# Mutating a minibinder against a lupin TF-B3 domain protein

The target is a TF-B3 domain-containing protein from Lupinus angustifolius, possibly a single domain of it. The site combines a patch of largely hydrophobic strand residues with the N-terminal helix and its following loop.

Target sequence: MERIRELNGSDVKFLMHKKLCSSDLSKNNNRLSMPKSKIECEFLTEDEHEKLNERKEDSRRGLVGMEITVVDPYLREYKITFKKWEMKKNPEDDDMKGVIYNLVTNWHNIVNDNEFQINQQLDIWSFRVDGKLYLLLNHV

Starting binder, a 76-residue helical miniprotein: MSARTKAKKYEVQGEILLLMYSYHRNEQATGSKREKRMLRRLVRELQPTLAKASKARTMRAIKKQERAMRAVKAKA

This is the structural model for those sequences.
């Protein structure tokens, strides 16, 4: 029985400081935005980047996303869809800029269970369990 | 504060968070009420070390927890 000494994850990384804004708390949006420009390290594998670019067959603009686990400050686990949104900085410039990652689908459940308020400050971390991406939200 | 000092704090904080998550998962996996209580206590005891980001305090807490868990197993 060596379970106490065994870690259930690996490759922990600090990603970003996040201050919740009104759009992060909106029931209609049901998403947390994570601008790539505020993320401090690379945390996705090549395969995950490819998955995030995958589109639904019956949707001209719908991305499939990737199911991940999000761990809240009380260590509760949620299944959440992780999606990427890209926007062009300038149509006349071929430089692609502006990537935002979004936690969607069950984000508002996390908001309700934690009673998050506008201006709540969270630290967002990533880690791996059996090769799968997990995010962790912690109070500041 | 220097960039090196920030990076070291994040490294230690990350290690503490992963350990807390691991104890939480181990607590969910065991059927033993005694082990569940010990693992919950271990998570609570790591909370203060998170704010300090102290590697030495974290290692002492881990060693203390490992000794306590060995003592519980020896009595079973």
């Amino acid at each position: 029985m060596e379970r106490i000494r065994e870690l259930n994850g690996s490759d922990v990384k600090f990603l970003m400081h996040k201050k919740l804004c009104s759009s992060d708390l909106s029931k209609n949006n049901n998403r947390l935005s994570m601008p790539k420009s505020k993320i401090e390290c690379e945390f996705l594998t090549e395969d995950e980047h490819e998955k995030l670019n995958e589109r639904k067959e019956d949707s001209r603009r719908g991305l499939v996303g990737m199911e991940i686990t999000v761990v809240d400050p009380y260590l509760r686990e949620y299944k959440i869809t992780f999606k990427k949104w890209e926007m062009k900085k300038n149509p006349e410039d071929d430089d692609m800029k502006g990537v935002i990652y979004n936690l969607v689908t069950n984000w508002h459940n996390i908001v309700n269970d934690n009673e998050f308020q506008i201006n709540q400050q969270l630290d967002i971390w990533s880690f791996r369990v059996d090769g799968k991406l997990y995010l962790l939200l912690n109070h500041v | 504060m220097s960039a090196r000092t920030k990076a070291k704090k994040y490294e230690v904080q990350g290690e503490i968070l992963l350990l807390m998550y691991s104890y939480h998962r181990n607590e969910q996996a065991t059927g033993s009420k005694r082990e569940k209580r010990m693992l919950r206590r271990l998570v609570r005891e790591l909370q203060p070390t998170l704010a300090k980001a102290s590697k030495a305090r974290t290692m002492r807490a881990i060693k203390k927890q490992e000794r306590a868990m060995r003592a519980v197993k020896a009595k079973a």

The binder's first helix makes most of the contacts, crossing target F14, W125 and F127 and reaching N8 and E77. All structures and binding changes here are computed predictions, with no laboratory measurement. Each candidate is built from and compared with the reference, the best design so far.

## 1. Positions 13 and 39

With Q to Y at position 13 and L to H at position 39, computed binding drops sharply. Binder Q13 lies against target W125, and L39, in helix 2, against target I4. One gains bulk and the other polarity, and no reliable complex emerges.

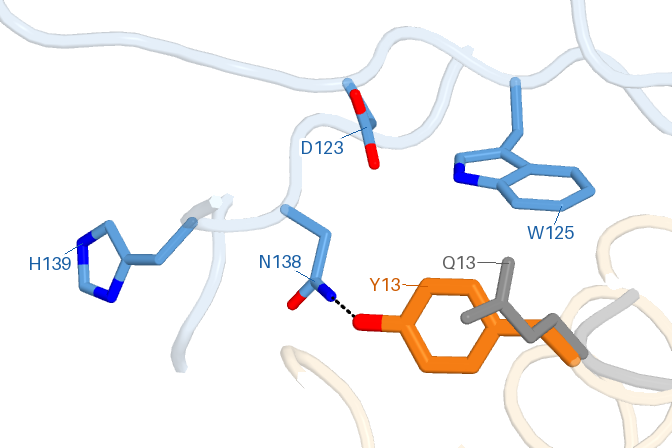
Q to Y at position 13 near target W125 and N138, with the old side chain gray, the new orange and target residues blue. In every panel, a dashed line is a polar contact in that particular model; the text follows the consensus of the predictions, so the two can differ.

## 2. Positions 19 and 35

Mutating L to Q at position 19 and E to K at position 35 gives a much poorer predicted binder. The original residues only graze target L7 and M1, respectively, so contacts hardly explain why the placement becomes uncertain.

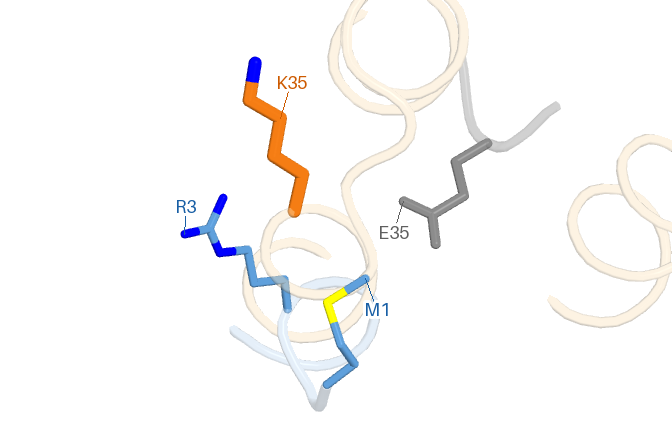
E to K at position 35, overlaid on the reference pose, with target M1 and R3.

## 3. Positions 28 and 35

Q to N at position 28 and E to D at position 35 are expected to reduce affinity greatly. Both simply shorten a side chain that has little or no target contact, leaving the loss of a dependable pose unexplained.

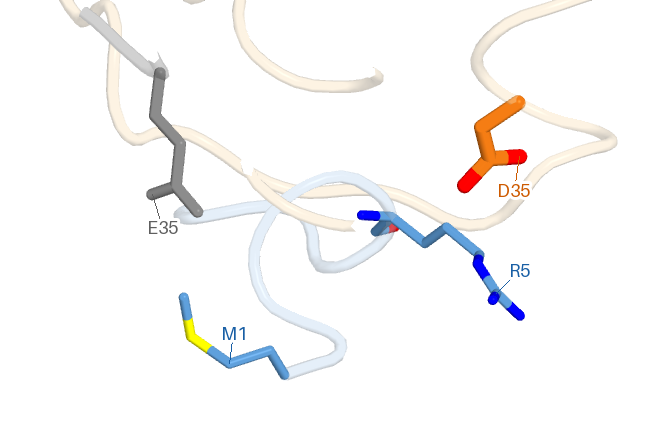
E to D at position 35, overlaid on the reference pose, with target M1 and R5.

## 4. Positions 14 and 22

Computed binding falls steeply with G to M at position 14 and S to K at position 22. Binder G14 skims target V12 and W125, while S22 hydrogen bonds with target N8. Long side chains may not fit these spots, and the binder finds no clear placement.

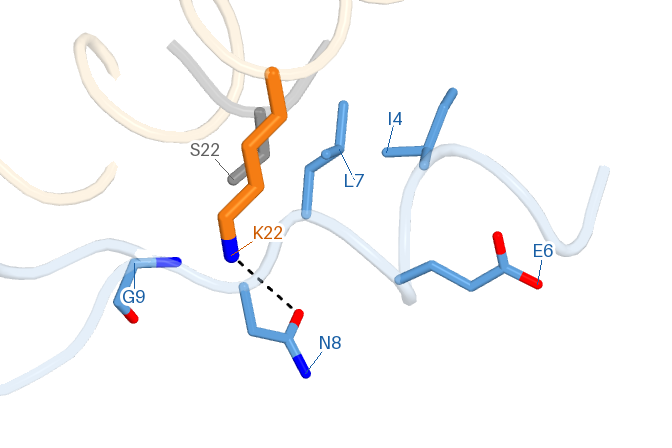
S to K at position 22 beside target L7, N8 and G9.

## 5. Positions 18 and 29

The candidate with L to Y at position 18 and A to M at position 29 is a far poorer predicted binder. Its pose is unresolved. Binder A29 has no lasting contact, but L18 rests on target G9 and F127, where a phenol ring could be too large.

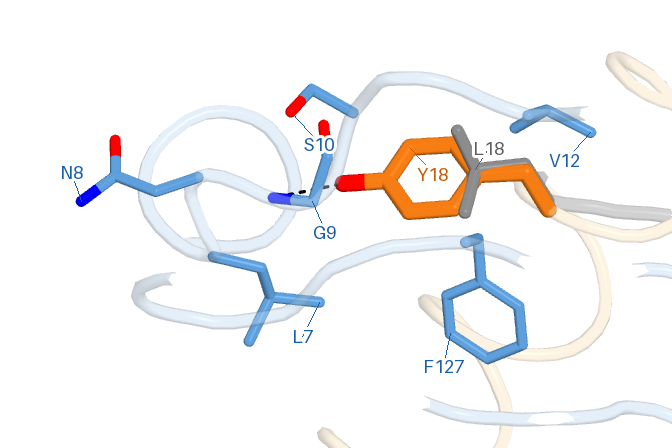
L to Y at position 18 among target G9, V12 and F127.

## 6. Positions 24 and 50

H to I at position 24 with L to Q at position 50 sends computed binding far down. Binder H24 hydrogen bonds to the backbone of target L75, which an isoleucine side chain cannot do; L50 only brushes target N138. No trustworthy pose remains.

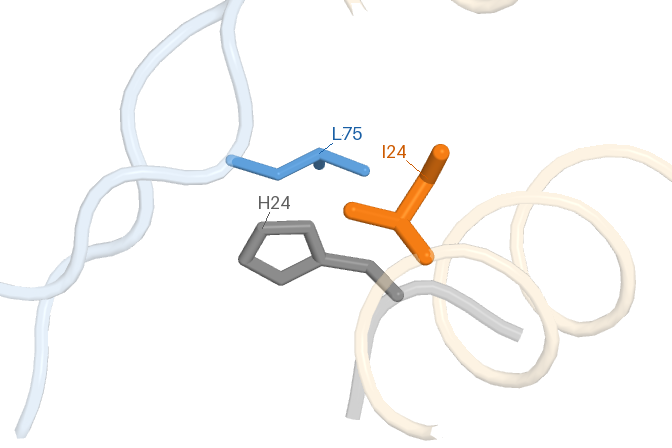
H to I at position 24 next to target L75.

## 7. Positions 18 and 28

A large reduction in affinity is expected from L to A at position 18 and Q to E at position 28. The complex is ill defined. Alanine probably leaves a gap over target F127, while the new charge replaces a residue with no regular contact.

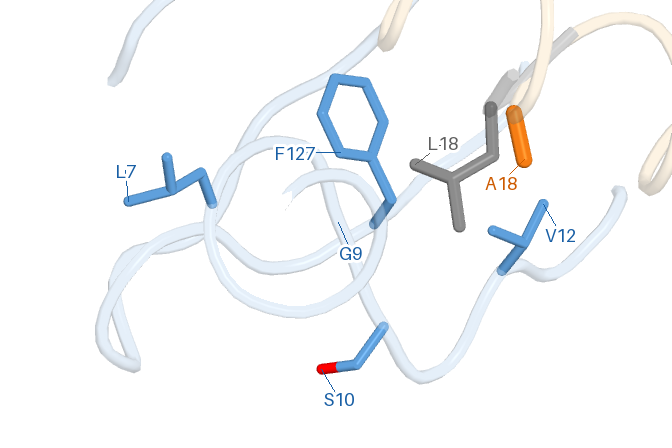
L to A at position 18 among target G9, V12 and F127.

## 8. Positions 18 and 21

Combining L to R at position 18 with Y to V at position 21 makes a much poorer predicted binder. The first brings charge toward target F127, and the second removes a ring that touches target V71, F127 and Y134. Either could account for the uncertain pose.

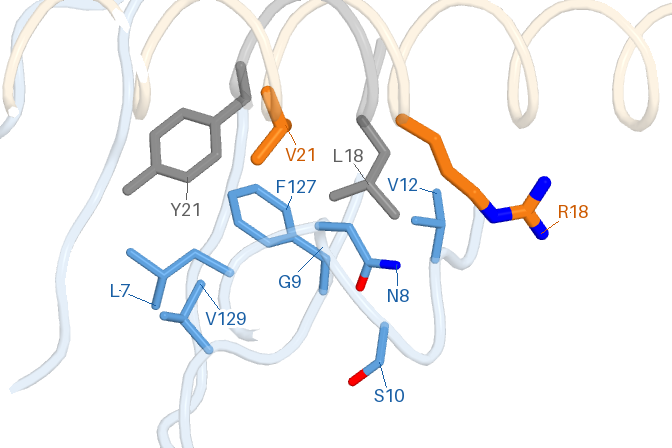
Y to V at position 21 and L to R at position 18, with target L7, F127 and V129.

## 9. Positions 10 and 22

After Y to F at position 10 and S to M at position 22, computed binding is far lower. No convincing complex forms. Binder Y10 gives up the hydroxyl that can bond to target H17, and methionine, like lysine earlier, may crowd target L7 and N8.

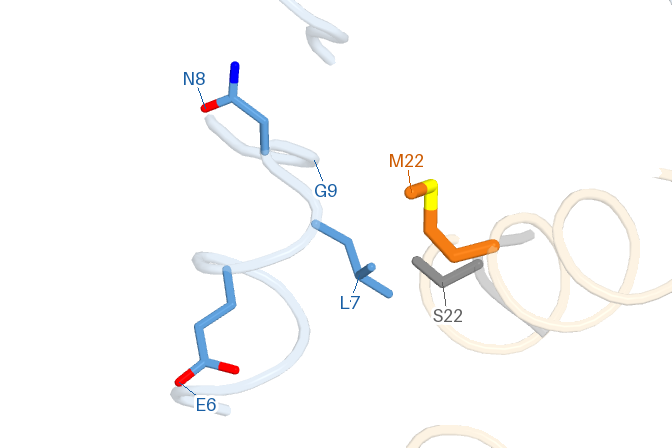
S to M at position 22 beside target L7, N8 and G9.

## 10. Positions 10 and 25

Y to F at position 10 and R to K at position 25 are expected to cut affinity heavily. Binder F10 still lies on target F14 and W125 but loses the hydrogen bond to H17. Binder K25 keeps the salt bridge to target E77 but leaves N8, as do the hydrogen bonds from binder S22 and N26. These polar losses plausibly add up.

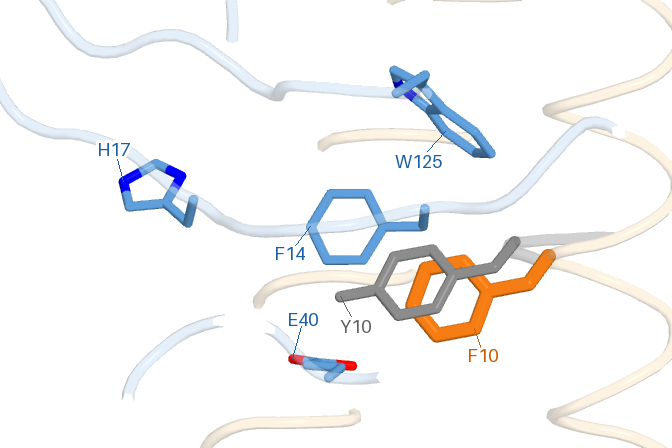
Y to F at position 10 with target F14, H17 and W125.

## 11. Positions 14 and 25

Computed binding goes down markedly with G to F at position 14 and R to N at position 25. Phenylalanine may collide with target V12 or W125, and neutral asparagine cannot form the salt bridge to target E77. The binder's position is left in doubt.

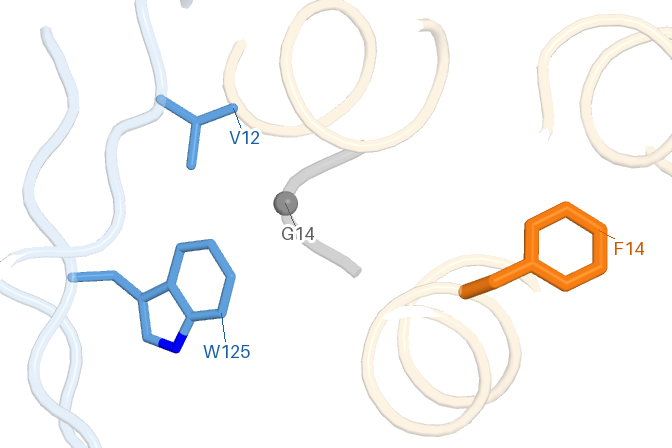
G to F at position 14, overlaid on the reference pose, with target V12 and W125.

## 12. Positions 21 and 26

Y to F at position 21 and N to R at position 26 yield a better predicted binder. Binder F21 loses tyrosine's hydrogen bond to target E77 but keeps its packing and adds V129, suggesting that a nonpolar ring suits this patch. Binder R26 merely grazes target E6, giving up hydrogen bonds to R3 and N8, while binder R25 gains one to target Y134. Neither mutation can be credited alone; both enter the new reference.

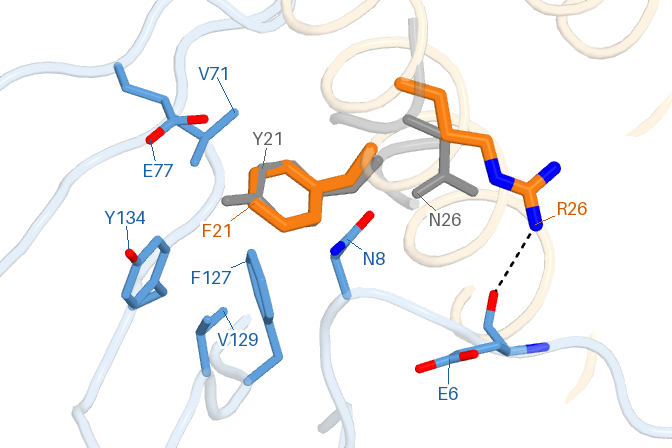
Y to F at position 21 and N to R at position 26, with target E6, E77, F127, V129 and Y134.

## 13. Positions 25 and 66

R to K at position 25 together with E to R at position 66 lowers computed binding. Position 66, in helix 3, holds no lasting contact before or after. Lysine retains the salt bridge to target E77 but loses N8 and Y134, and the pose shifts. Arginine's broader head group seems better able to serve several partners.

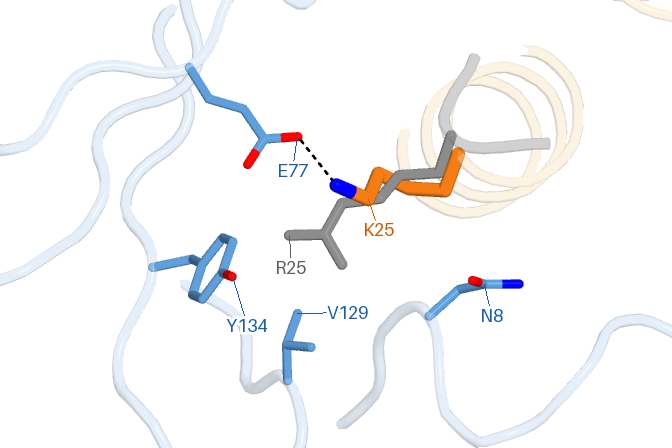
R to K at position 25 with target N8, E77 and Y134.

## 14. Positions 15 and 24

E to I at position 15 and H to W at position 24 should, by prediction, reduce affinity severely. Binder E15 scarcely meets target V12. Tryptophan may be too bulky to reproduce histidine's bond to the target L75 backbone, and no secure pose is found.

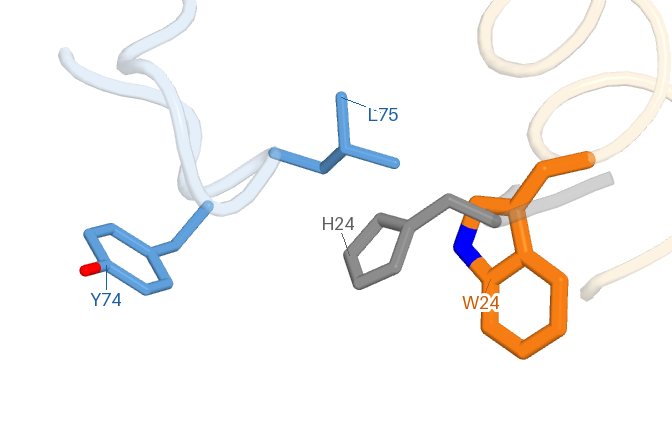
H to W at position 24 beside target Y74 and L75.

## 15. Positions 17 and 21

With L to M at position 17 and F to S at position 21, the candidate is a far poorer predicted binder. It lacks a settled pose. Methionine alters the side chain on target W125 and L136, and serine probably leaves the patch around target F127 uncovered.

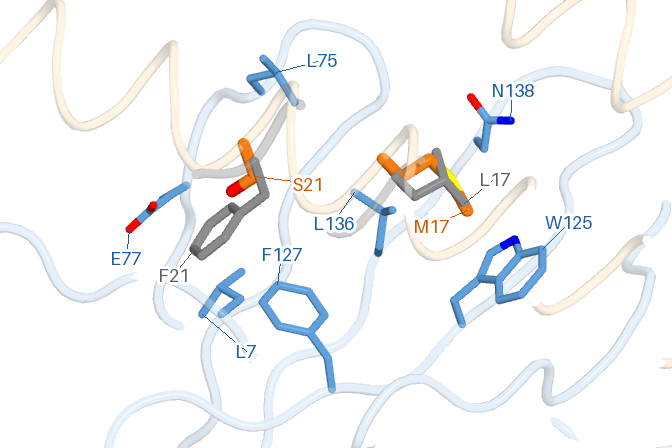
F to S at position 21 and L to M at position 17, with target W125, F127 and L136.

## 16. Positions 41 and 53

R to E at position 41 and A to I at position 53 are expected to enhance affinity greatly. Neither helix 2 position steadily touches the target, before or after. Binder R25 gains packing on target Y134, while a few contacts vanish, including binder Y10's hydrogen bond to target H17. The contacts do not explain the gain, which might arise within the binder's own fold. This candidate becomes the reference.

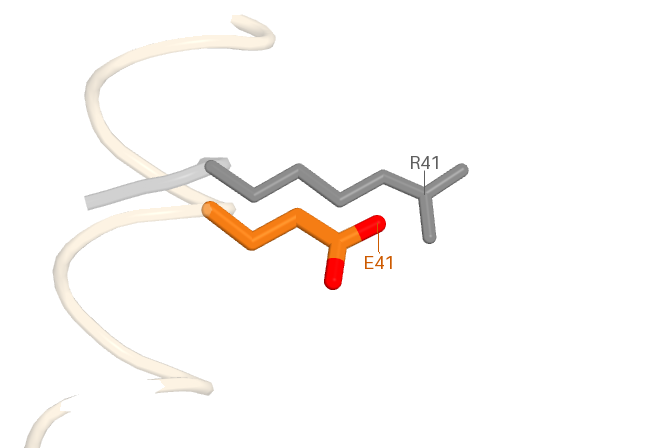
R to E at position 41, with no target residue near enough to draw.

## 17. Positions 10 and 21

Computed binding goes down with Y to F at position 10 and F to V at position 21. Binder F10 preserves the packing on target F14 and W125. Binder V21 touches target L7 instead of V71, F127, V129 and Y134, and binder H24 loses its bond to target L75. The missing ring is the likelier cause.

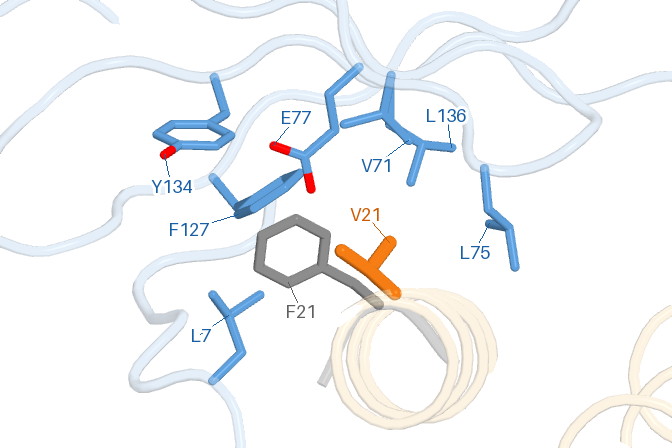
F to V at position 21 with target L7, V71, F127 and Y134.

## What the target wants

The best design is candidate 16, a far better predicted binder than the start, with a confidently modelled interface. It carries F21, R26, E41 and I53.

Final sequence: MSARTKAKKYEVQGEILLLMFSYHRREQATGSKREKRMLRELVRELQPTLAKISKARTMRAIKKQERAMRAVKAKA

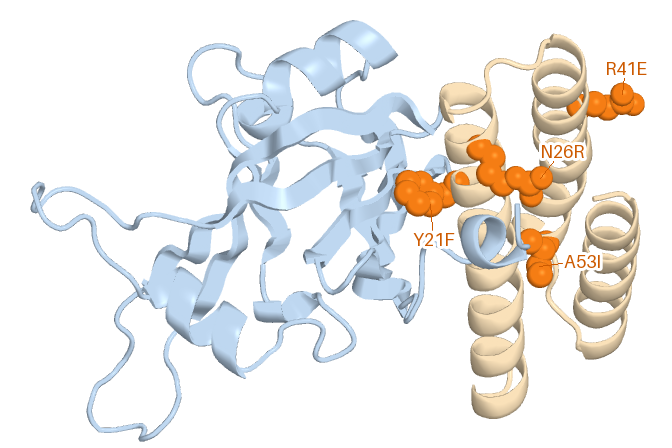
The final complex, with the target pale blue, the binder pale orange and the mutated side chains as orange spheres.

The predictions favor a hydrophobic stripe along binder helix 1: an aromatic ring at position 21 for target V71, F127, V129 and Y134, leucine at 18 for V12 and F127, and leucine at 17 for W125 and L136. Binder Y10 and Q13 extend the cover over target W125.

At the polar end, they favor binder R25 for target E77 and Y134, H24 for the L75 backbone, and a small S22, which lies with R26 against target R5. Binder E41 and I53 are worth keeping as a pair, though they sit outside the interface.

The predictions disfavor long side chains at binder positions 14 and 22, small ones at 21, and replacing Y10, L18, H24 or R25. Because every mutation comes paired with another, these preferences remain inferences.